# Swapping residues in an antibody against Spt4

The target is transcription elongation factor Spt4.

Target sequence: MAAKKPSACGECHLVLADGVDQCPRHPSSRVSSDWNGYVIIMQPNRSEIAKRLQVELPGKYALKVNIN

Starting antibody Fv (heavy chain H: and light chain L:, each numbered sequentially): VH: QVQLVQSGAEVKKPGSSVKVSCKASGGSISDYAIGWVRQAPGQGLEWVGSVIAMFGITNYARKFQGRVTITADKSSNIAYMELTSLRFEDTAVYYCARAGSIATDYDGNVVFYGIDVWGQGTTVTVSS VL: QSALTQPPSASGSPGQSVTISCTGTYNDIGRYDFVSWYQQHAGKVPKLMIFEVSKRPSGVPDRFSGSKSGNTASLTVSGLQAEDEADYYCSSYDNSLEATVFGGGTKLTVL

Modelled complex:
């Protein structure tokens, strides 16, 4: 049985913890388990990728998230 | 089922340039990082550089800085590596590589790791 | 100039376990969890066996496991089979070089 893929936020792309189905920063945004690629950001204020993704917190972010 | 298919073998003279192509099929290069890793005859693996295709963000190993250009053409789904001022020691198989798992270091630099798809390799031979 | 040191060879008999070490420094294996292991059969392209120290991609059997302690990462292959005979490369990120680095490789022989 394959492990279930966690969901990612459709707005900020945050990859959520196992079993979490709501983005803590965007509670009304849709989430999806249909996402590709990820980047682990340790220091958002020093990261060009974090700037481009417009994220302010450390975390794992999907590069592409497909909603519906 | 993502596949990376590279251009054919090249024989080059010292001082010239080579441009290797890497076409992705079964998925978009916009969804991940594309890197280049080379392997000289009888030797191990050596990272050349990478590009995050979505943003055009590149990183090159210091020894190649100034001689390598890595690009991605999202519309054709092709990545390229161009290496200039070729030397005999540049003789190697050059692999294009996909990493779906990338990170940043504590200084914000892009870290290319976790290569899950490899192209078939392109042999570049530098001889006079 | 590999920052990561691997033994040049390792061996084991079918059914046994073999551990391949990959020793770096505080600036690479000690500092980050970006350790990967690649298997390369002769004449073939490399294949990802382990990433992020201990994670297995889909399709890699669970007899391949990874770990690290301090500045040393380890790949353990249990239940050795003939098809495990290959070269194995570790990889990490070296902060001082700002680059991905590979070990020199270990040729695993199944006796």
């Amino acid at each position: 049985m394959a492990a279930k893929k966690p969901s990612a936020c459709g707005e900020c792309h945050l990859v959520l913890a196992d079993g979490v189905d709501q983005c803590p920063r965007h509670p009304s945004s849709r989430v999806s388990s249909d996402w590709n690629g990820y980047v682990i950001i340790m220091q958002p204020n020093r990261s060009e990728i974090a700037k481009r993704l417009q994220v302010e917190l450390p975390g794992k972010y999907a590069l592409k998230v497909n909603i519906n | 089922q993502v596949q990376l298919v590279q251009s054919g073998a090249e024989v080059k003279k010292p001082g010239s340039s080579v441009k290797v192509s890497c076409k992705a099929s079964g998925g978009s290069i916009s969804d991940y990082a594309i890197g280049w890793v080379r392997q000289a005859p009888g030797q191990g693996l050596e990272w050349v550089g990478s590009v995050i295709a979505m943003f055009g963000i590149t990183n090159y190993a210091r020894k190649f800085q100034g001689r390598v250009t890595i690009t991605a053409d999202k519309s054709s789904n092709i990545a390229y590596m161009e290496l200039t001022s070729l030397r005999f020691e540049d003789t190697a198989v050059y692999y294009c590589a996909r990493a779906g798992s990338i990170a940043t270091d504590y200084d914000g630099n892009v870290v290319f790791y976790g290569i899950d798809v490899w192209g078939q390799g392109t042999t570049v031979t530098v001889s006079s | 100039q590999s920052a990561l040191t691997q033994p040049p060879s390792a061996s084991g008999s079918p059914g046994q376990s073999v551990t391949i070490s990959c020793t770096g420094t505080y600036n690479d294996i000690g500092r980050y969890d970006f350790v990967s292991w690649y298997q390369q059969h002769a004449g073939k392209v490399p294949k990802l066996m382990i990433f992020e120290v201990s994670k297995r991609p889909s399709g890699v059997p669970d007899r391949f496991s990874g770990s690290k302690s301090g500045n040393t990462a380890s790949l353990t292959v249990s239940g050795l089979q003939a098809e495990d005979e290959a070269d194995y490369y570790c990889s990490s990120y070296d902060n001082s070089l700002e680059a991905t680095v590979f070990g020199g490789g270990t040729k695993l022989t199944v006796l």

Every structure and every effect on binding here comes from a prediction model, not a laboratory test.

## Step 1: H:Asp31Trp and H:Thr104Ile

We swap H:aspartate 31 to tryptophan and H:threonine 104 to isoleucine. H:Asp31, in CDR-H1, touches the target's Asn36 and Lys64, while H:Thr104, in CDR-H3, hydrogen-bonds to the backbone of its Ile40 and Met42. This variant is predicted to bind about as tightly as the starting design, which remains the running best.

H:Trp31 reaches target Leu63 but loses a hydrogen bond to Asn36, and H:Ile104 nestles against Val39, Ile41 and Ile49. Added packing may simply offset lost polar bonds.

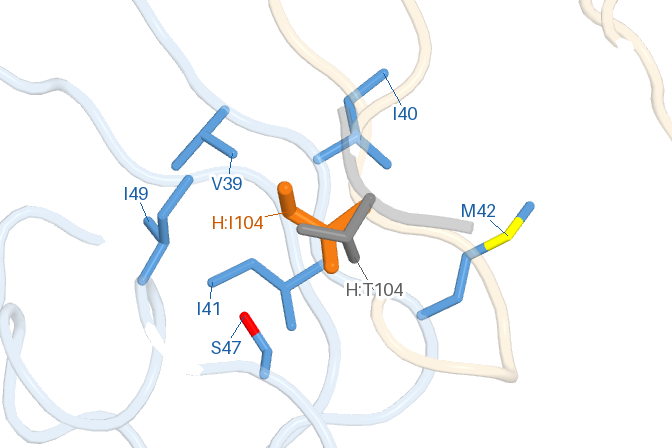
H:Thr104Ile beside target Val39 to Met42 and Ile49, with the old side chain gray, the new one orange and the target blue. Throughout, dashed lines are the polar contacts of just the one model drawn; the text follows the consensus of the predictions, so the two can differ.

## Step 2: H:Thr104Glu

Next we swap H:threonine 104 to glutamate, replacing the hydroxyl beside target Ile40 and Met42. In the prediction, this outperforms the running best and takes its place.

H:Glu104 keeps the backbone pairing with Ile40, touches Val39 and hydrogen-bonds to Ser47. The longer side chain probably helps by reaching that new polar partner.

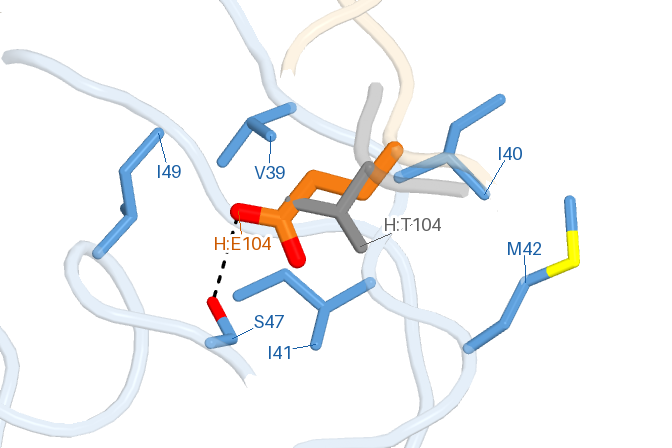
H:Thr104Glu with target Val39, Ile40 and Ser47.

## Step 3: H:Asp31Glu and L:Phe34Tyr

We swap H:aspartate 31 to glutamate and L:phenylalanine 34 to tyrosine. The aspartate contacts target Asn36 and Lys64; the phenylalanine only grazes Met42. Following these swaps, predicted binding is about as strong as before, and neither is kept.

H:Glu31 trades the Asn36 hydrogen bond for a salt bridge with Lys64, plausibly an even exchange. L:Tyr34 stays marginal.

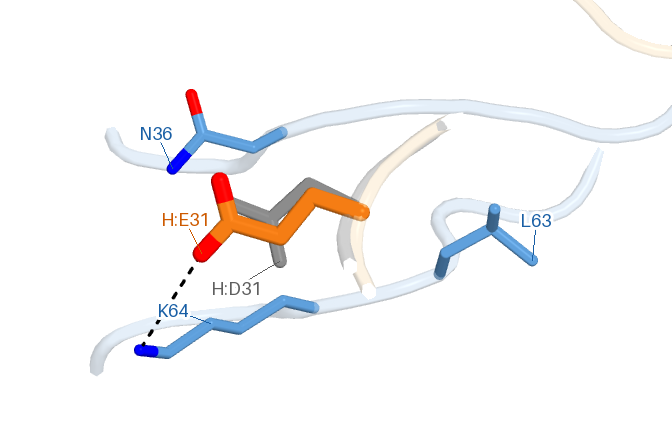
H:Asp31Glu with target Asn36, Leu63 and Lys64.

## Step 4: H:Phe55Glu

We swap H:phenylalanine 55 to glutamate. This CDR-H2 ring lies against Ile49, Arg52 and Leu53 on a target helix. Taken on its own, the swap appears to disfavor binding in the model, so the ring stays.

The variant has no reliable pose to inspect. A carboxylate probably suits this largely greasy patch poorly, even with Arg52 nearby.

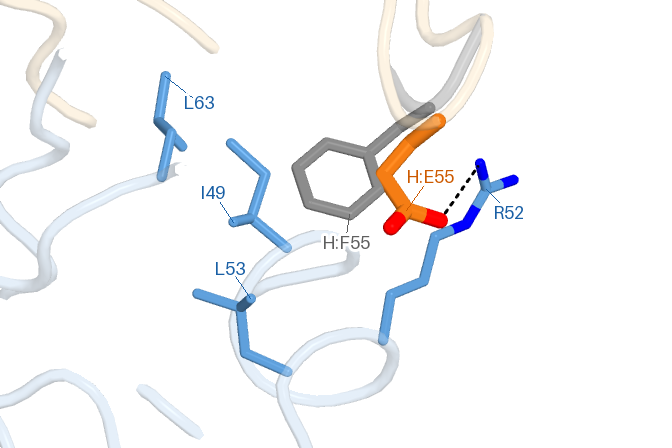
H:Phe55Glu with target Ile49, Arg52, Leu53 and Leu63.

## Step 5: H:Tyr32Asp and H:Tyr106Asn

We swap H:tyrosine 32 to aspartate and H:tyrosine 106 to asparagine. The first rests on target Gly37; the second covers Met42 and bonds through its backbone to Arg46. The variant's affinity is estimated to be far lower than that of the running best, and it is dropped.

The model cannot place this binder confidently. Losing aromatic surface is a plausible cause, though either swap could be responsible.

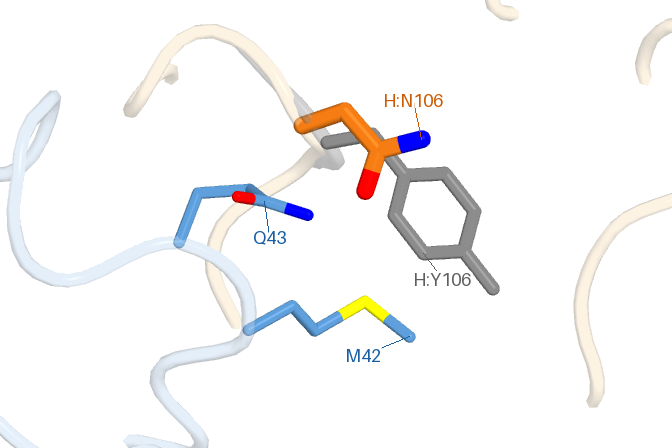
H:Tyr106Asn with target Met42 and Gln43.

## Step 6: H:Gly100Glu and H:Ser101Asn

We swap H:glycine 100 to glutamate and H:serine 101 to asparagine. In CDR-H3, the glycine skims target Tyr38 and the serine leans on it. Our model suggests that the pair greatly enhances recognition, making this the running best.

H:Glu100 touches Gly37, and H:Asn101 hydrogen-bonds to both the backbone and side chain of Tyr38. H:Asp31 also leaves Asn36 and forms a salt bridge with Lys64. A better fit along the Tyr38 strand may explain the gain, but the swaps' shares cannot be separated.

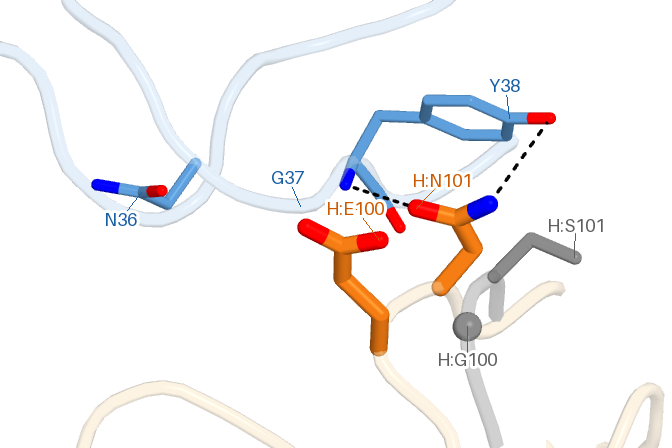
H:Gly100Glu and H:Ser101Asn with target Asn36, Gly37 and Tyr38.

## Step 7: H:Asp31Asn and H:Glu104Val

We swap H:aspartate 31 to asparagine and H:glutamate 104 to valine. Their side chains currently engage target Lys64 and Ser47, respectively. This variant is expected to bind far less tightly than the running best, so both are discarded.

No trustworthy pose emerges. Asparagine cannot form a salt bridge and valine's side chain cannot hydrogen-bond, and either loss might matter.

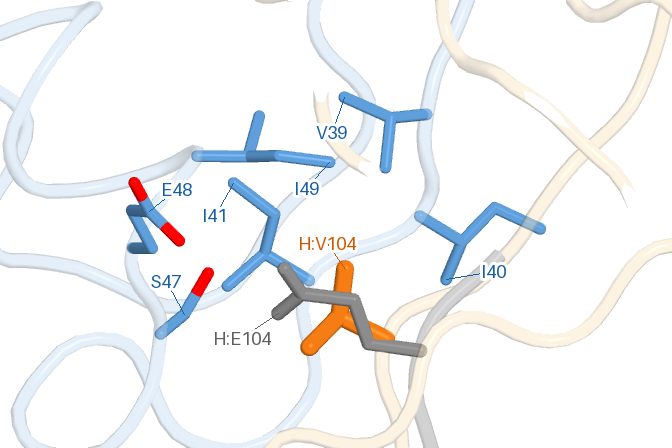
H:Glu104Val with target Ile40, Ser47 and Ile49.

## Step 8: H:Glu100Ile and H:Asp107Tyr

We swap H:glutamate 100 to isoleucine and H:aspartate 107 to tyrosine. The glutamate touches target Gly37, and the aspartate forms a salt bridge with Arg46. The pair's predicted standing is far below the running best, which is unchanged.

Both new residues make only glancing contact. The salt bridge disappears, as do the hydrogen bonds from H:Asn101 to Tyr38's backbone and from L:Glu52 to its side chain. The damage seems to spread beyond the swapped sites.

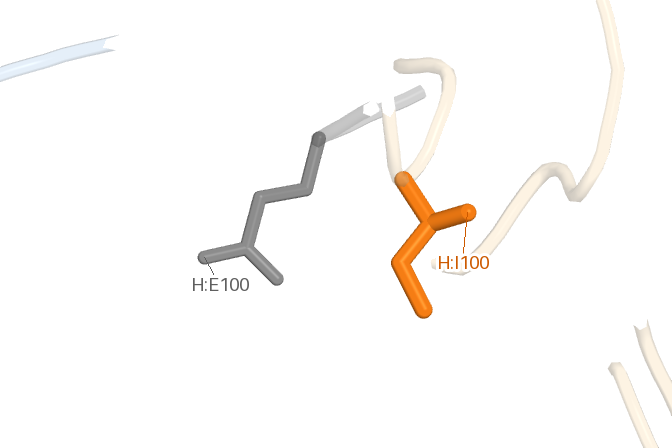
H:Glu100Ile, with the old binder laid onto the new pose and no target residue close enough to draw.

## Step 9: H:Asn101Lys

We swap H:asparagine 101 to lysine, replacing an amide that hydrogen-bonds to target Tyr38. Following this swap, the binder is predicted to bind much more weakly, and asparagine stays.

H:Lys101 still touches Tyr38 but makes no hydrogen bond to it. H:Glu100 leaves Gly37, and H:Asp31 loses its salt bridge. A long, positive side chain may unsettle this stretch of the loop.

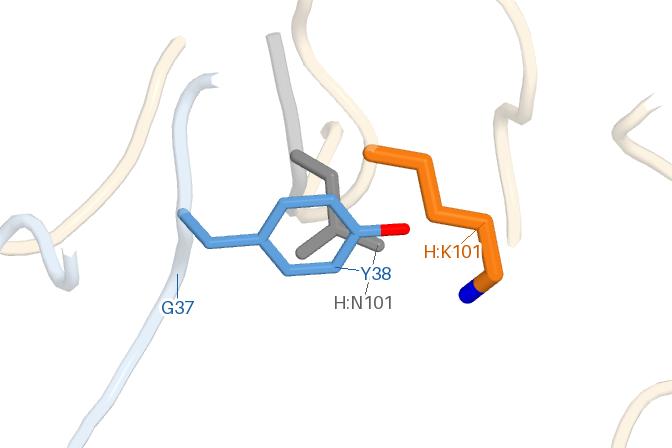
H:Asn101Lys with target Gly37 and Tyr38.

## Step 10: H:Glu100Lys and L:Phe51Pro

We swap H:glutamate 100 to lysine and L:phenylalanine 51 to proline. The glutamate sits against target Gly37, while the framework phenylalanine brushes Tyr38. Together, the swaps appear to strongly disfavor binding in the model and are not kept.

H:Lys100 hardly reaches the target, L:Pro51 makes no lasting contact, and the same Tyr38 hydrogen bonds vanish as in step 8. That hints at a role for H:Glu100, although proline could also distort the framework.

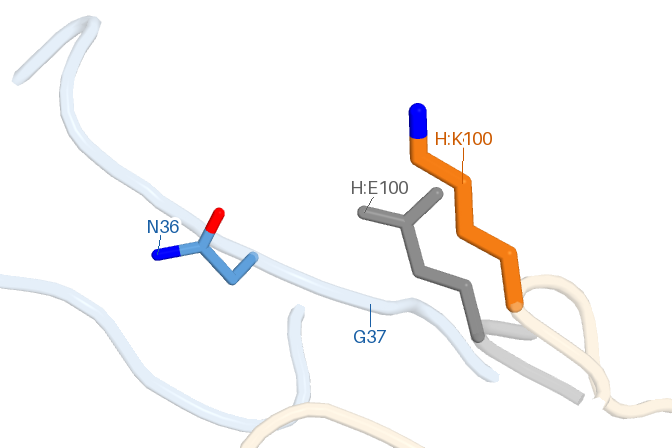
H:Glu100Lys with target Asn36 and Gly37.

## Step 11: H:Glu104Val

We swap H:glutamate 104 to valine, this time alone. The glutamate pairs with target Ile40 and hydrogen-bonds to Ser47. Affinity is estimated to be far lower than that of the running best, so glutamate remains.

H:Val104 pairs with the backbone of Ile40 and Met42 and touches Ser47 and Ile49, but lacks the Ser47 hydrogen bond. Extra packing apparently cannot replace the polar side chain. This swap alone could account for step 7.

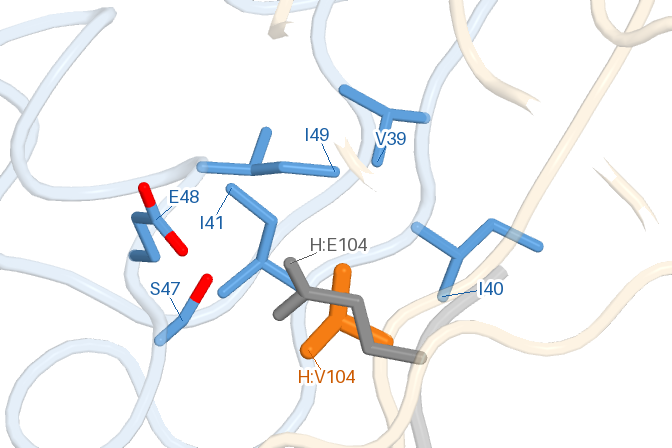
H:Glu104Val with target Val39 to Ile41 and Ser47 to Ile49.

## Step 12: H:Asp31Ile and H:Asn101Asp

We swap H:aspartate 31 to isoleucine and H:asparagine 101 to aspartate. These residues bond to target Lys64 and Tyr38, respectively. Our model suggests that the pair severely hinders recognition, and it is set aside.

The pose is too uncertain to read. Aspartate lacks asparagine's side-chain hydrogen-bond donor and adds a negative charge beside H:Glu100, but the isoleucine may contribute too.

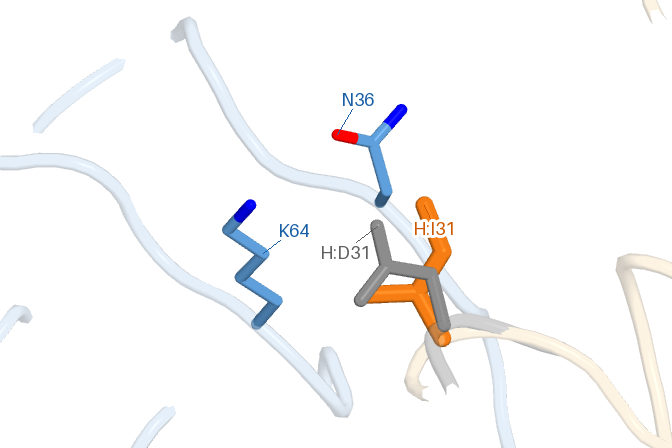
H:Asp31Ile with target Asn36 and Lys64.

## Step 13: H:Ile102Leu and H:Tyr113Leu

We swap H:isoleucine 102 to leucine and H:tyrosine 113 to leucine. The isoleucine pairs with the backbone of target Tyr38 and Ile40 and touches Val39 and Leu63; the tyrosine just brushes Tyr38 and Ile40. This variant is predicted to bind more tightly and becomes the running best.

H:Leu102 keeps the same partners, while H:Leu113 settles against Tyr38. H:Glu100 gains a backbone bond to Tyr38 as H:Asn101 loses its hydrogen bonds there, so those are apparently dispensable. The pair may seat the loop more snugly.

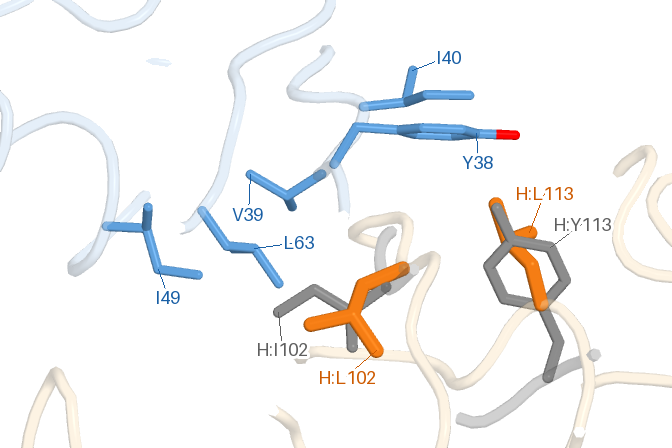
H:Ile102Leu and H:Tyr113Leu with target Tyr38, Val39, Ile40 and Leu63.

## Step 14: H:Glu104Ala and H:Asp107Thr

We swap H:glutamate 104 to alanine and H:aspartate 107 to threonine. Their carboxylates engage target Ser47 and Arg46, respectively. By prediction, this pair underperforms the running best, so both acids stay.

H:Ala104 keeps only backbone bonds, H:Thr107 scarcely meets Arg46, and H:Tyr106 loses its bond to that arginine too. A looser hold on Arg46 and Ser47 is the likely cost.

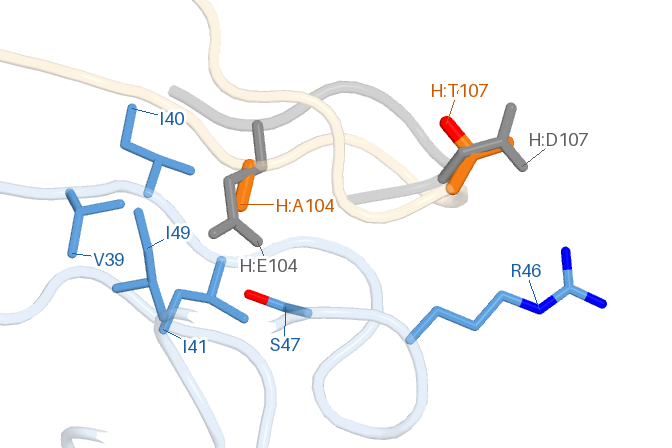
H:Glu104Ala and H:Asp107Thr with target Ile40, Arg46 and Ser47.

## Step 15: H:Ile57Ser and H:Glu104Met

We swap H:isoleucine 57 to serine and H:glutamate 104 to methionine. The CDR-H2 isoleucine rests on target Glu48 and Ile49, and the glutamate bonds to Ser47. Following these swaps, computed binding is weaker, and neither carries forward.

H:Ser57 hydrogen-bonds to Glu48 but gives up Ile49, and H:Met54 and H:Phe55 slip off Leu63. H:Met104 touches Ser47 without bonding to it. Either swap could explain the decline.

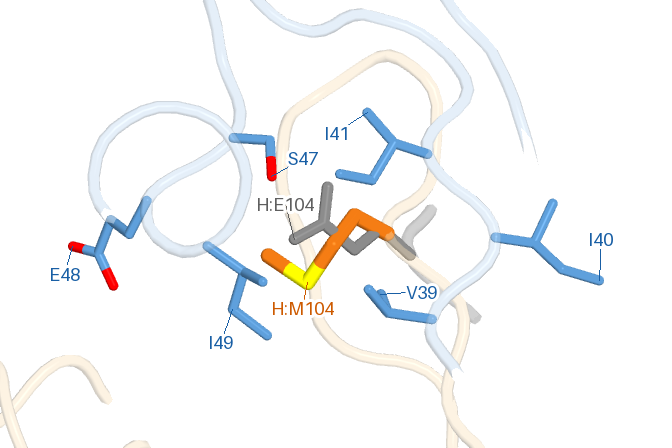
H:Glu104Met with target Ile40, Ser47 and Ile49.

## Step 16: H:Asp31Pro

We swap H:aspartate 31 to proline, replacing the salt-bridge partner of target Lys64. Taken on its own, the swap appears roughly binding-neutral in the model, and the running best stands.

H:Pro31 lies against Leu63 and Lys64, while CDR-H2 loses some packing on Leu63 and Ile49. The salt bridge seems optional.

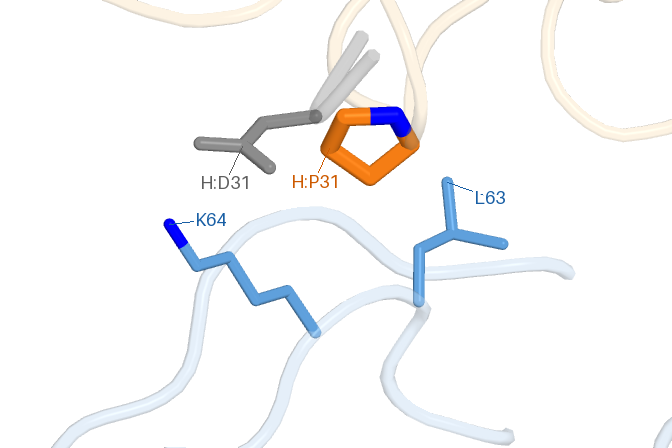
H:Asp31Pro with target Leu63 and Lys64.

## What Spt4 wants from a binder

The best design comes from step 13 and carries H:Glu100, H:Asn101, H:Leu102, H:Glu104 and H:Leu113. It is predicted to bind far better than the start, with a confidently modelled interface.

Final sequence: VH: QVQLVQSGAEVKKPGSSVKVSCKASGGSISDYAIGWVRQAPGQGLEWVGSVIAMFGITNYARKFQGRVTITADKSSNIAYMELTSLRFEDTAVYYCARAENLAEDYDGNVVFLGIDVWGQGTTVTVSS VL: QSALTQPPSASGSPGQSVTISCTGTYNDIGRYDFVSWYQQHAGKVPKLMIFEVSKRPSGVPDRFSGSKSGNTASLTVSGLQAEDEADYYCSSYDNSLEATVFGGGTKLTVL

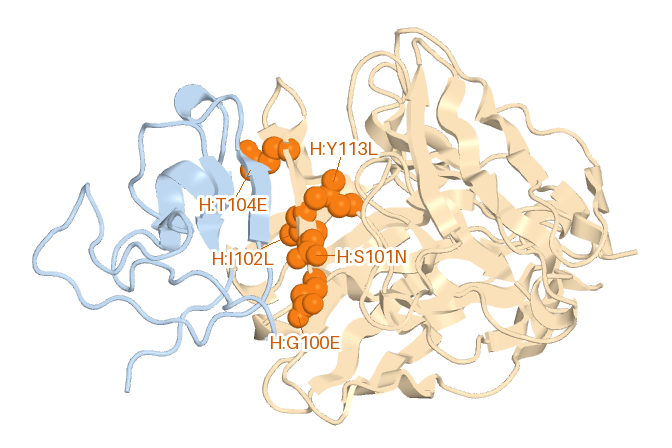
The final complex, with the target pale blue, the binder pale orange and side chains that differ from the start as orange spheres.

The predictions favor a CDR-H3 that pairs backbone to backbone with the target's Tyr38 to Ile40 strand. They favor H:Glu100 with a compact, neutral H:Asn101 there, and leucines at H:102 and H:113 for packing, although each pair arrived together. The clearest single preference is glutamate at H:104, reaching target Ser47.

Other contacts that look worth keeping are H:Phe55 and H:Ile57 on the target helix around Ile49, H:Tyr106 over Met42 and H:Asp107 facing Arg46, though only H:Phe55 was tested alone. H:31 appears more forgiving.

The predictions argue against glutamate at H:55, lysine at H:101 and valine at H:104. With less certainty, they also disfavor other nonpolar replacements for H:Glu104 and removing the acids at H:100 and H:107.